# Designing an antibody against a KGK family protein

The target is a KGK family protein from Pleurocapsales, possibly a single domain of it.

Target sequence: MNTEANFKQIEHENSNTVVSFDNGATFKISKFMEKLNSFFVQSVLNSLSEQLKQTGLGNPPGYGGTWTKGIKAEILEPKSVEWKKGKIRMRVILEFCPDEPEEMKSDIAQQNGSSLDDIRQTIS

Starting antibody Fv, numbered sequentially along each chain: VH: QVQLLQSGAELVRPGSSVKISCKASGYTFDDYYIHWVKQRPGQGLEWIGQISPEFGNAHYNGNFRDKATLTADKSSSTAYMHLSSLTSEDSAVYFCARQNVTDYDEIYWGQGTLVTVSA VL: DIQMTQSPASLSVSVGETVTITCRASENIDDYLIWYQQKQGKSPQLLVYAASKLADGVPSRFSGSGSGTQYSLKINSLQSEDFGSYYCQHLYSLPLTFGAGTKLEIK

This is the structural model for those sequences.
Amino acid sequence: MNTEANFKQIEHENSNTVVSFDNGATFKISKFMEKLNSFFVQSVLNSLSEQLKQTGLGNPPGYGGTWTKGIKAEILEPKSVEWKKGKIRMRVILEFCPDEPEEMKSDIAQQNGSSLDDIRQTIS
Amino acid sequence: QVQLLQSGAELVRPGSSVKISCKASGYTFDDYYIHWVKQRPGQGLEWIGQISPEFGNAHYNGNFRDKATLTADKSSSTAYMHLSSLTSEDSAVYFCARQNVTDYDEIYWGQGTLVTVSA
Amino acid sequence: DIQMTQSPASLSVSVGETVTITCRASENIDDYLIWYQQKQGKSPQLLVYAASKLADGVPSRFSGSGSGTQYSLKINSLQSEDFGSYYCQHLYSLPLTFGAGTKLEIK
Repeated sequence: MNTEANFKQIEHENSNTVVSFDNGATFKISKFMEKLNSFFVQSVLNSLSEQLKQTGLGNPPGYGGTWTKGIKAEILEPKSVEWKKGKIRMRVILEFCPDEPEEMKSDIAQQNGSSLDDIRQTIS
Repeated sequence: QVQLLQSGAELVRPGSSVKISCKASGYTFDDYYIHWVKQRPGQGLEWIGQISPEFGNAHYNGNFRDKATLTADKSSSTAYMHLSSLTSEDSAVYFCARQNVTDYDEIYWGQGTLVTVSA
Repeated sequence: DIQMTQSPASLSVSVGETVTITCRASENIDDYLIWYQQKQGKSPQLLVYAASKLADGVPSRFSGSGSGTQYSLKINSLQSEDFGSYYCQHLYSLPLTFGAGTKLEIK
């Protein structure tokens, strides 16, 4: 099974979905994404212009939130005869790839449902 | 009610340093950049830099990179600017201002701090 | 760095006149432009944001316009309380530079 082909964005708005890692670190996705988005805007995007200047690529527009709202740009696609006007934006997403297809996972979860519900109830 | 209350006027000698404070109240300190701006007597406004209090990172105008250091203390909701190796060119009013990190329509200024560098 | 060229540097005008102040950015700033008013001895006060949107409480005789690299602040029917200094600032990329200012004085 190619697990990278099945990665899907996790719905994080209005979500009580929980992620747990092997080291025991456990997060509500909504809170994790809130911190990640804040860091992306305040630290990563604010520094991007300076990093690109150092590489000699020029000074693209970029000041934190402007990238997440959309910056006017034109693109020239391969084999196109003209530039297309539009906006470019950046955002961060979190994706998940289940080990098993959702239909198979539903059947297994029904057989073990009471145990998993206990675990979900302890995450609060 | 939003308030940025800056420390009082400073009279200092050349070669010394000064630390100006900007105490914030009435809003969530971590959700706003703190900017610092210089204004010499009879002159225009000059952007010094900004700090993100949530993460502690700062970005500077190149003209001030060796002059100013910006810090913030989240527990007291206070931003600081340290000015080093003072000369008469550093005599100015210094303002702090807050700006929302995602929206650009909320800008609020402190009252300013006069720094006078005199032999 | 984006440079803001503000003109004129000063104006001597009478109450009731219409005034236009301009800012030119050295590169496109996509309407990420702020106008401030500053009275003598006071902090700057926000007048216009996003090039054309009036801040809360600002009289409608003020208006901002422009796009790309060229922007203007217009004051219709000048009032005595409008005298002071005016500054533009861009919020498009770091550093966030100001124009040199325009001093508006009574004739």

All structures and binding effects here are a model's predictions, and none has been measured.

## The CDR2 and light-chain loops

What follows from combining heavy-chain Q50W with light-chain S93D? The variant underperforms the reference, here the starting design, in silico. Q50 originally hydrogen-bonds to target Y63, while S93 only grazes target G62 and Y63. The variant has no reliable pose, so neither added bulk nor added charge can be singled out.

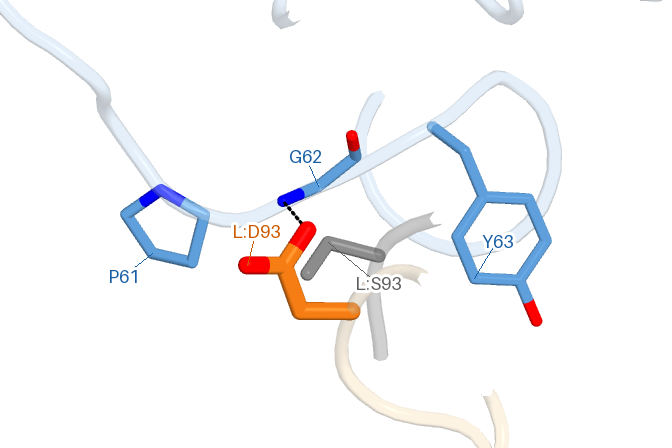
Light-chain S93D near target P61, G62 and Y63, with the old side chain gray, the new one orange and target residues blue. In every panel, a dashed line is a polar contact in that particular model; some don't hold up in repeat predictions, and the text doesn't count them.

How do light-chain E27S and L91W fare together? Their predicted effect is negative. E27 merely brushes target N59, and L91 target Y63 and T66. Tryptophan may crowd that space, but the model cannot place this variant with confidence.

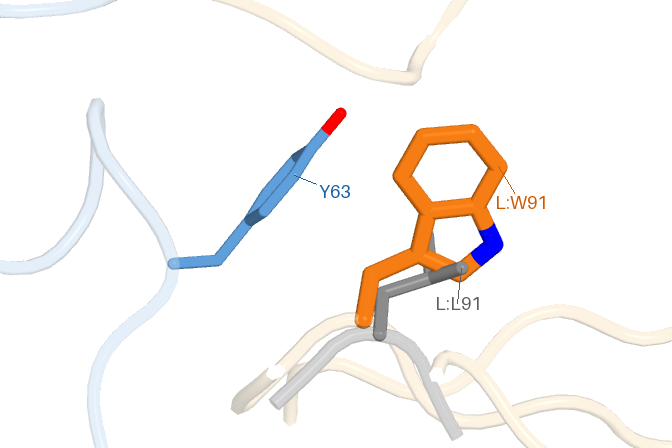
Light-chain L91W beside target Y63.

What about heavy-chain S52N and D103T with light-chain L91Q? This design is far inferior by the score. In the reference, S52 hydrogen-bonds to target Q42 and D103 forms a salt bridge with target K69. Threonine cannot keep that charge pairing, though without a dependable pose the cause stays open.

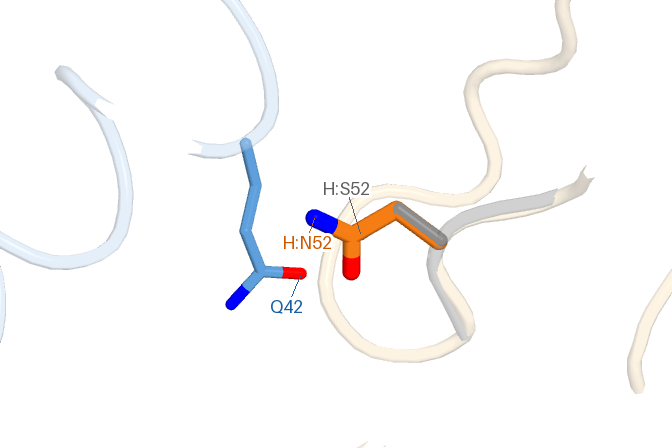
Heavy-chain S52N near target Q42, with the variant laid onto the earlier design's pose.

How does light-chain E27D with L94V compare? It is predicted to impair binding greatly. Both side chains get shorter, and valine may fail to reach target N46 and Y63, which L94 rests against. No trustworthy pose emerges to check this.

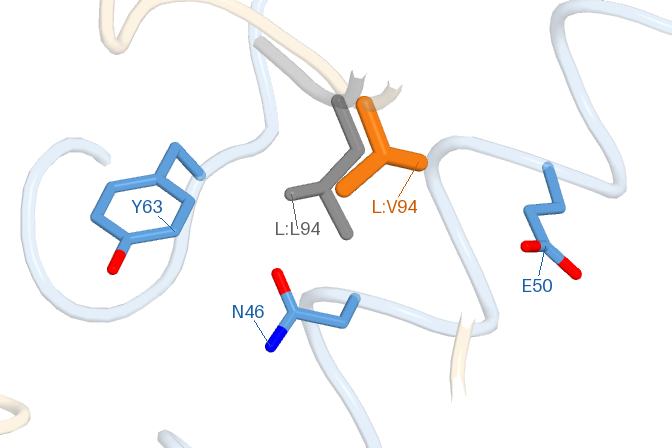
Light-chain L94V near target N46, E50 and Y63.

What does heavy-chain S52N do alone? It underperforms badly in silico, again with an uncertain pose. Serine's small hydroxyl-bearing side chain both bonds to and lies against target Q42, and a larger amide probably fits poorly there. This mutation could by itself explain the earlier triple mutant's result.

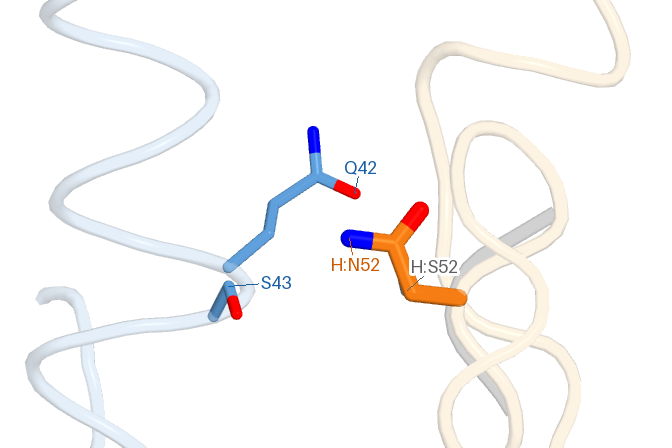
Heavy-chain S52N near target Q42 and S43, with the variant laid onto the earlier design's pose.

## The heavy-chain face

What happens with heavy-chain Q50F? The mutation is predicted to improve binding, and it enters the reference. Glutamine's hydrogen bond to target Y63 gives way to a ring packed against target N46 and Y63, suggesting that nonpolar cover is worth more here. Nearby, heavy-chain H59 switches its hydrogen bond from target S47 to E50.

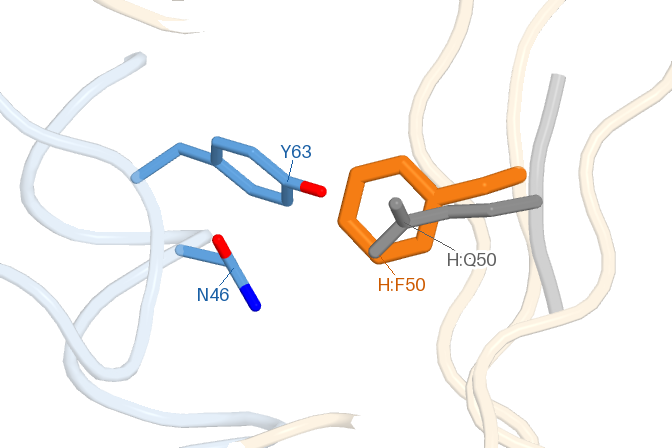
Heavy-chain Q50F with target N46 and Y63.

How do heavy-chain F29S and F55W perform? The pair is superior by the score, and both are carried forward. Position 29 makes no lasting target contact either way. W55 gives up phenylalanine's packing on target K35, keeps S38, F39 and Q42, and adds a hydrogen bond to S38, as an indole NH can. That plausibly explains the gain, although an indirect effect of F29S remains possible.

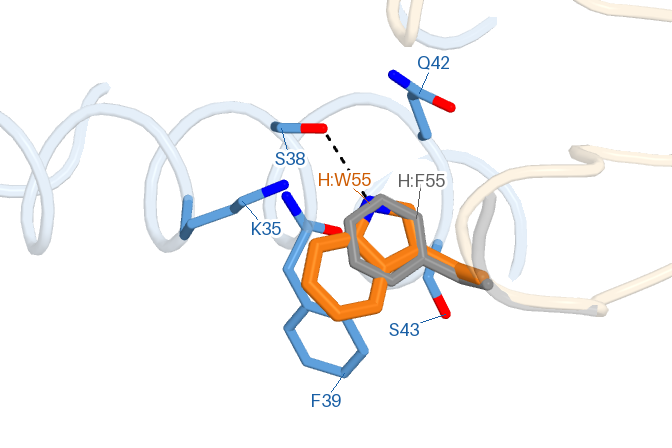
Heavy-chain F55W with target K35, S38, F39, Q42 and S43.

What is the effect of heavy-chain F50V? The predicted effect is negative. Valine loses the ring's contacts with target N46 and Y63, and heavy-chain H35 also stops packing against Y63. Hydrophobicity alone seems insufficient without reach.

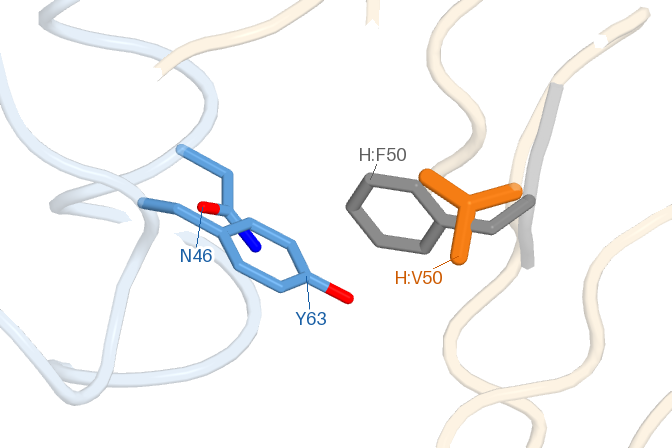
Heavy-chain F50V near target N46 and Y63.

## Around target Y63 and T66

Now take heavy-chain F50L with light-chain S93L and P95S: what results? The design is far inferior by the score. L50 scarcely reaches target Y63, and heavy-chain H35 loses its hold on that residue. L93 gains packing on target N59, while S95 loses proline's faint contact with target K53. Uncovering Y63 would fit the valine result, but removing proline may also loosen the CDR3 loop.

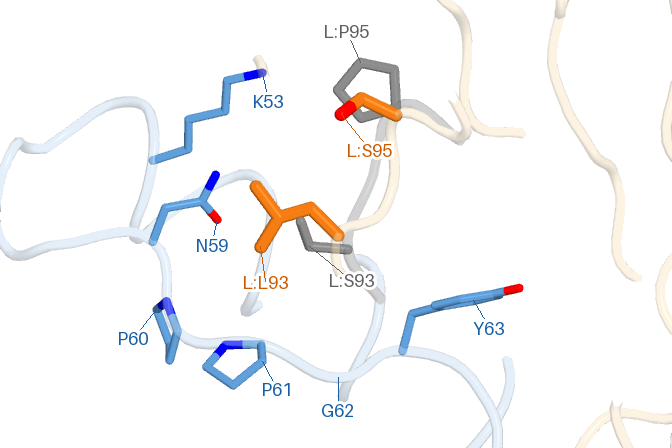
Light-chain S93L and P95S near target K53, N59, P60, P61, G62 and Y63.

How does light-chain Y32F compare? It ties approximately in silico, and the reference stays unchanged. Both rings lie against target T66, so the hydroxyl appears dispensable.

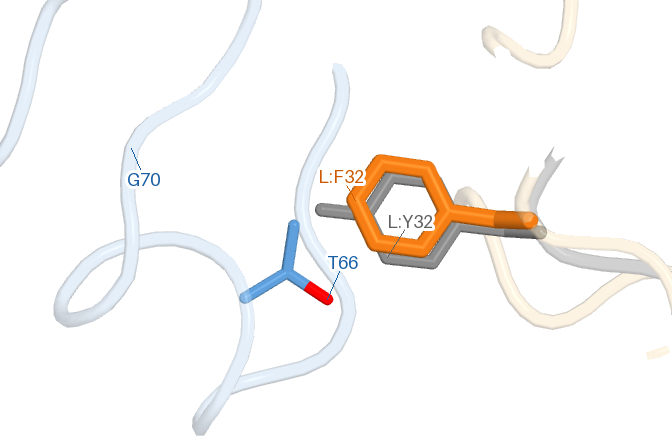
Light-chain Y32F near target T66 and G70.

What comes of heavy-chain D30S and Q99R with light-chain L96K? Together they are predicted to impair binding. S30 only skims target Q42. K96 keeps leucine's packing on target Y63 and adds a hydrogen bond, but R99 loses glutamine's bond to it, and heavy-chain H35 and F50 lose their contacts with it too. Two long, positive side chains may disrupt this pocket.

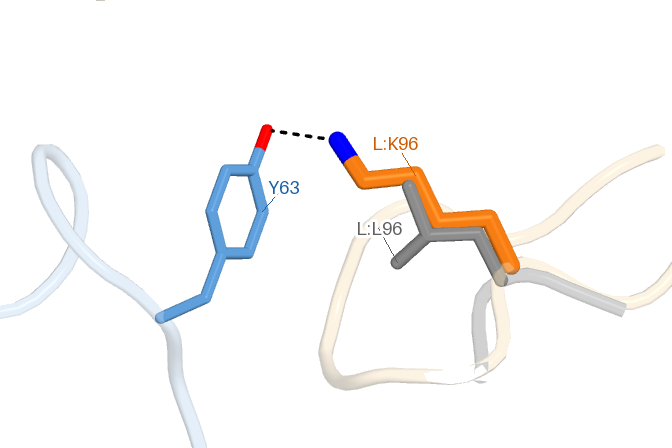
Light-chain L96K beside target Y63.

## Along the target's Q42 helix

How does heavy-chain N57Y fare? It underperforms the reference in silico. Tyrosine keeps the packing on target S43 and reaches F39, but gives up asparagine's hydrogen bond to the target Q42 backbone. Light-chain Y92 also loses its backbone bond to target Y63. The extra surface apparently does not repay these losses.

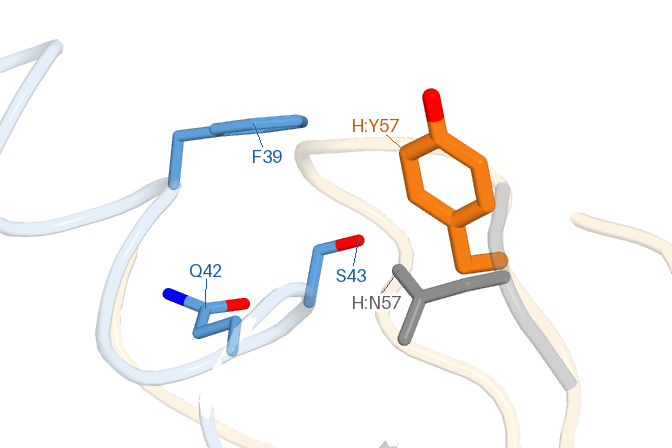
Heavy-chain N57Y with target F39, Q42 and S43.

What about heavy-chain S52D with V101H? The predicted effect is strongly negative. D52 still touches target Q42 but hydrogen-bonds to S43 instead, and heavy-chain N57 loses its bond to the Q42 backbone. H101 leaves Q42 for target V41 and a backbone bond with G65. The disturbed grip on Q42 is a likely cause, consistent with S52N, though the two mutations are not separated.

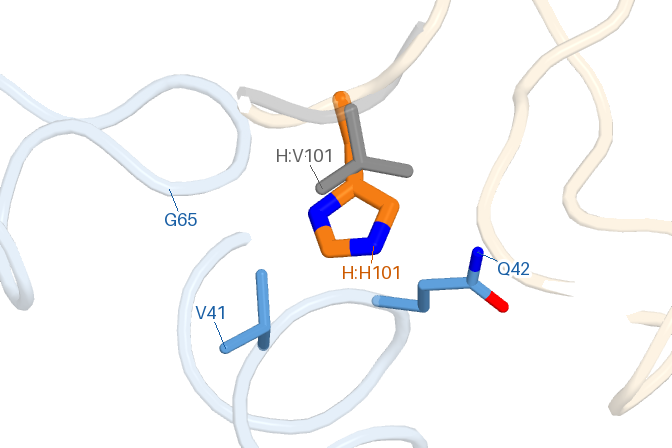
Heavy-chain V101H with target V41, Q42 and G65.

## The CDR3 loops

What happens when light-chain Y32F, L94F and L96D are combined? The variant outperforms in silico and becomes the reference. Where L94 now makes only glancing contacts, F94 packs against target N46, G62 and Y63, and its backbone hydrogen-bonds to target K53. D96 retains packing on Y63 and adds a hydrogen bond, while heavy-chain H35 and Q99 lose theirs to that tyrosine. F32 stays on target T66. Since Y32F alone is neutral, the gain probably comes from position 94, 96 or both.

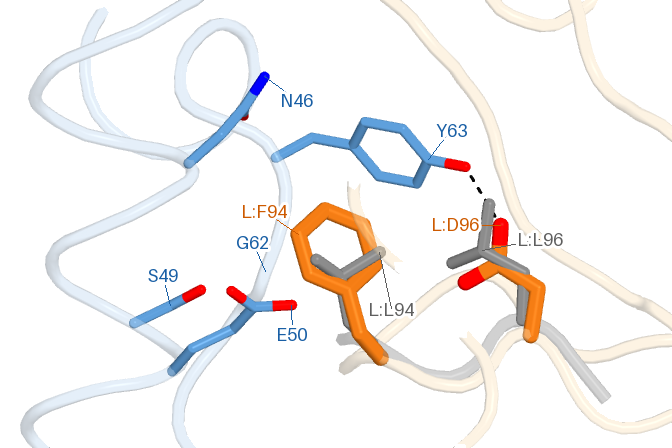
Light-chain L94F and L96D with target N46, S49, E50, G62 and Y63.

How do light-chain S93T and F94L perform? They are inferior by the score. Position 93 shifts from target N59 to P61. Leucine keeps the K53 backbone bond and Y63 contact but drops target N46 and G62, and heavy-chain F50 and Y104 stop packing on Y63. This supports a ring at 94, although S93T may share the cost.

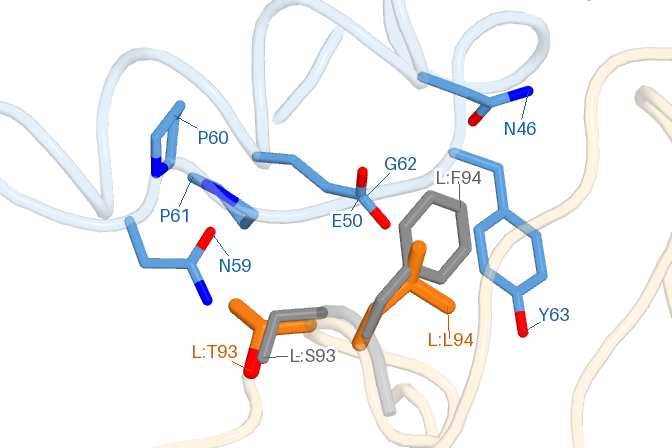
Light-chain F94L and S93T with target N46, E50, N59, P60, P61, G62 and Y63.

What does heavy-chain V101P do? It is predicted to impair binding. Proline touches target Q42 just as valine does, so that contact offers no explanation. However, heavy-chain Y104 loses its bond to the target T66 backbone and heavy-chain H35 its packing on Y63, hinting that proline's rigidity reshapes the loop.

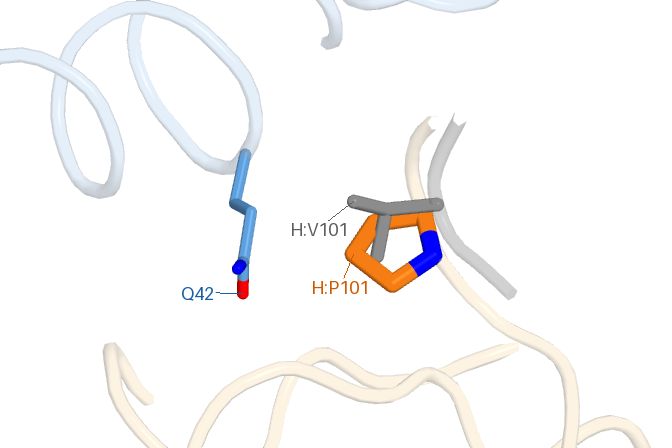
Heavy-chain V101P beside target Q42.

## What this target wants

The best design carries heavy-chain F29S, Q50F and F55W with light-chain Y32F, L94F and L96D. It is far superior to the start by the score, and its interface is confidently modelled.

Its sequence: VH: QVQLLQSGAELVRPGSSVKISCKASGYTSDDYYIHWVKQRPGQGLEWIGFISPEWGNAHYNGNFRDKATLTADKSSSTAYMHLSSLTSEDSAVYFCARQNVTDYDEIYWGQGTLVTVSA VL: DIQMTQSPASLSVSVGETVTITCRASENIDDFLIWYQQKQGKSPQLLVYAASKLADGVPSRFSGSGSGTQYSLKINSLQSEDFGSYYCQHLYSFPDTFGAGTKLEIK

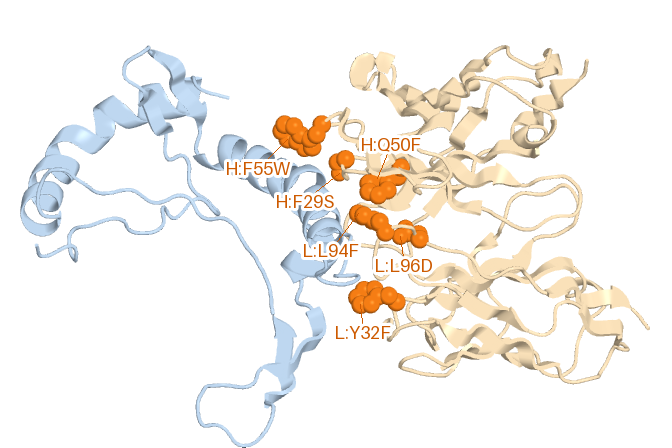
The whole final complex, with the target pale blue, the binder pale orange and side chains that differ from the start as orange spheres.

The predictions favor enclosing target Y63 with rings: heavy-chain Y33, H35, F50 and Y104, plus light-chain F94, with light-chain D96 as a hydrogen-bond partner. Along the target's Q42 helix, they favor small polar residues at heavy-chain 52 and 57, valine at 101, and a large aromatic at 55 that can bond to target S38. Acidic heavy-chain E54 and D103 and light-chain D1 pair with target K35, K69 and K53 respectively, though none is tested alone. Either tyrosine or phenylalanine serves at light-chain 32.

The clearest changes to avoid, by these predictions, are asparagine at heavy-chain 52, valine at 50, tyrosine at 57 and proline at 101. Combined mutations also caution against shrinking light-chain 94 or placing positive charges around target Y63.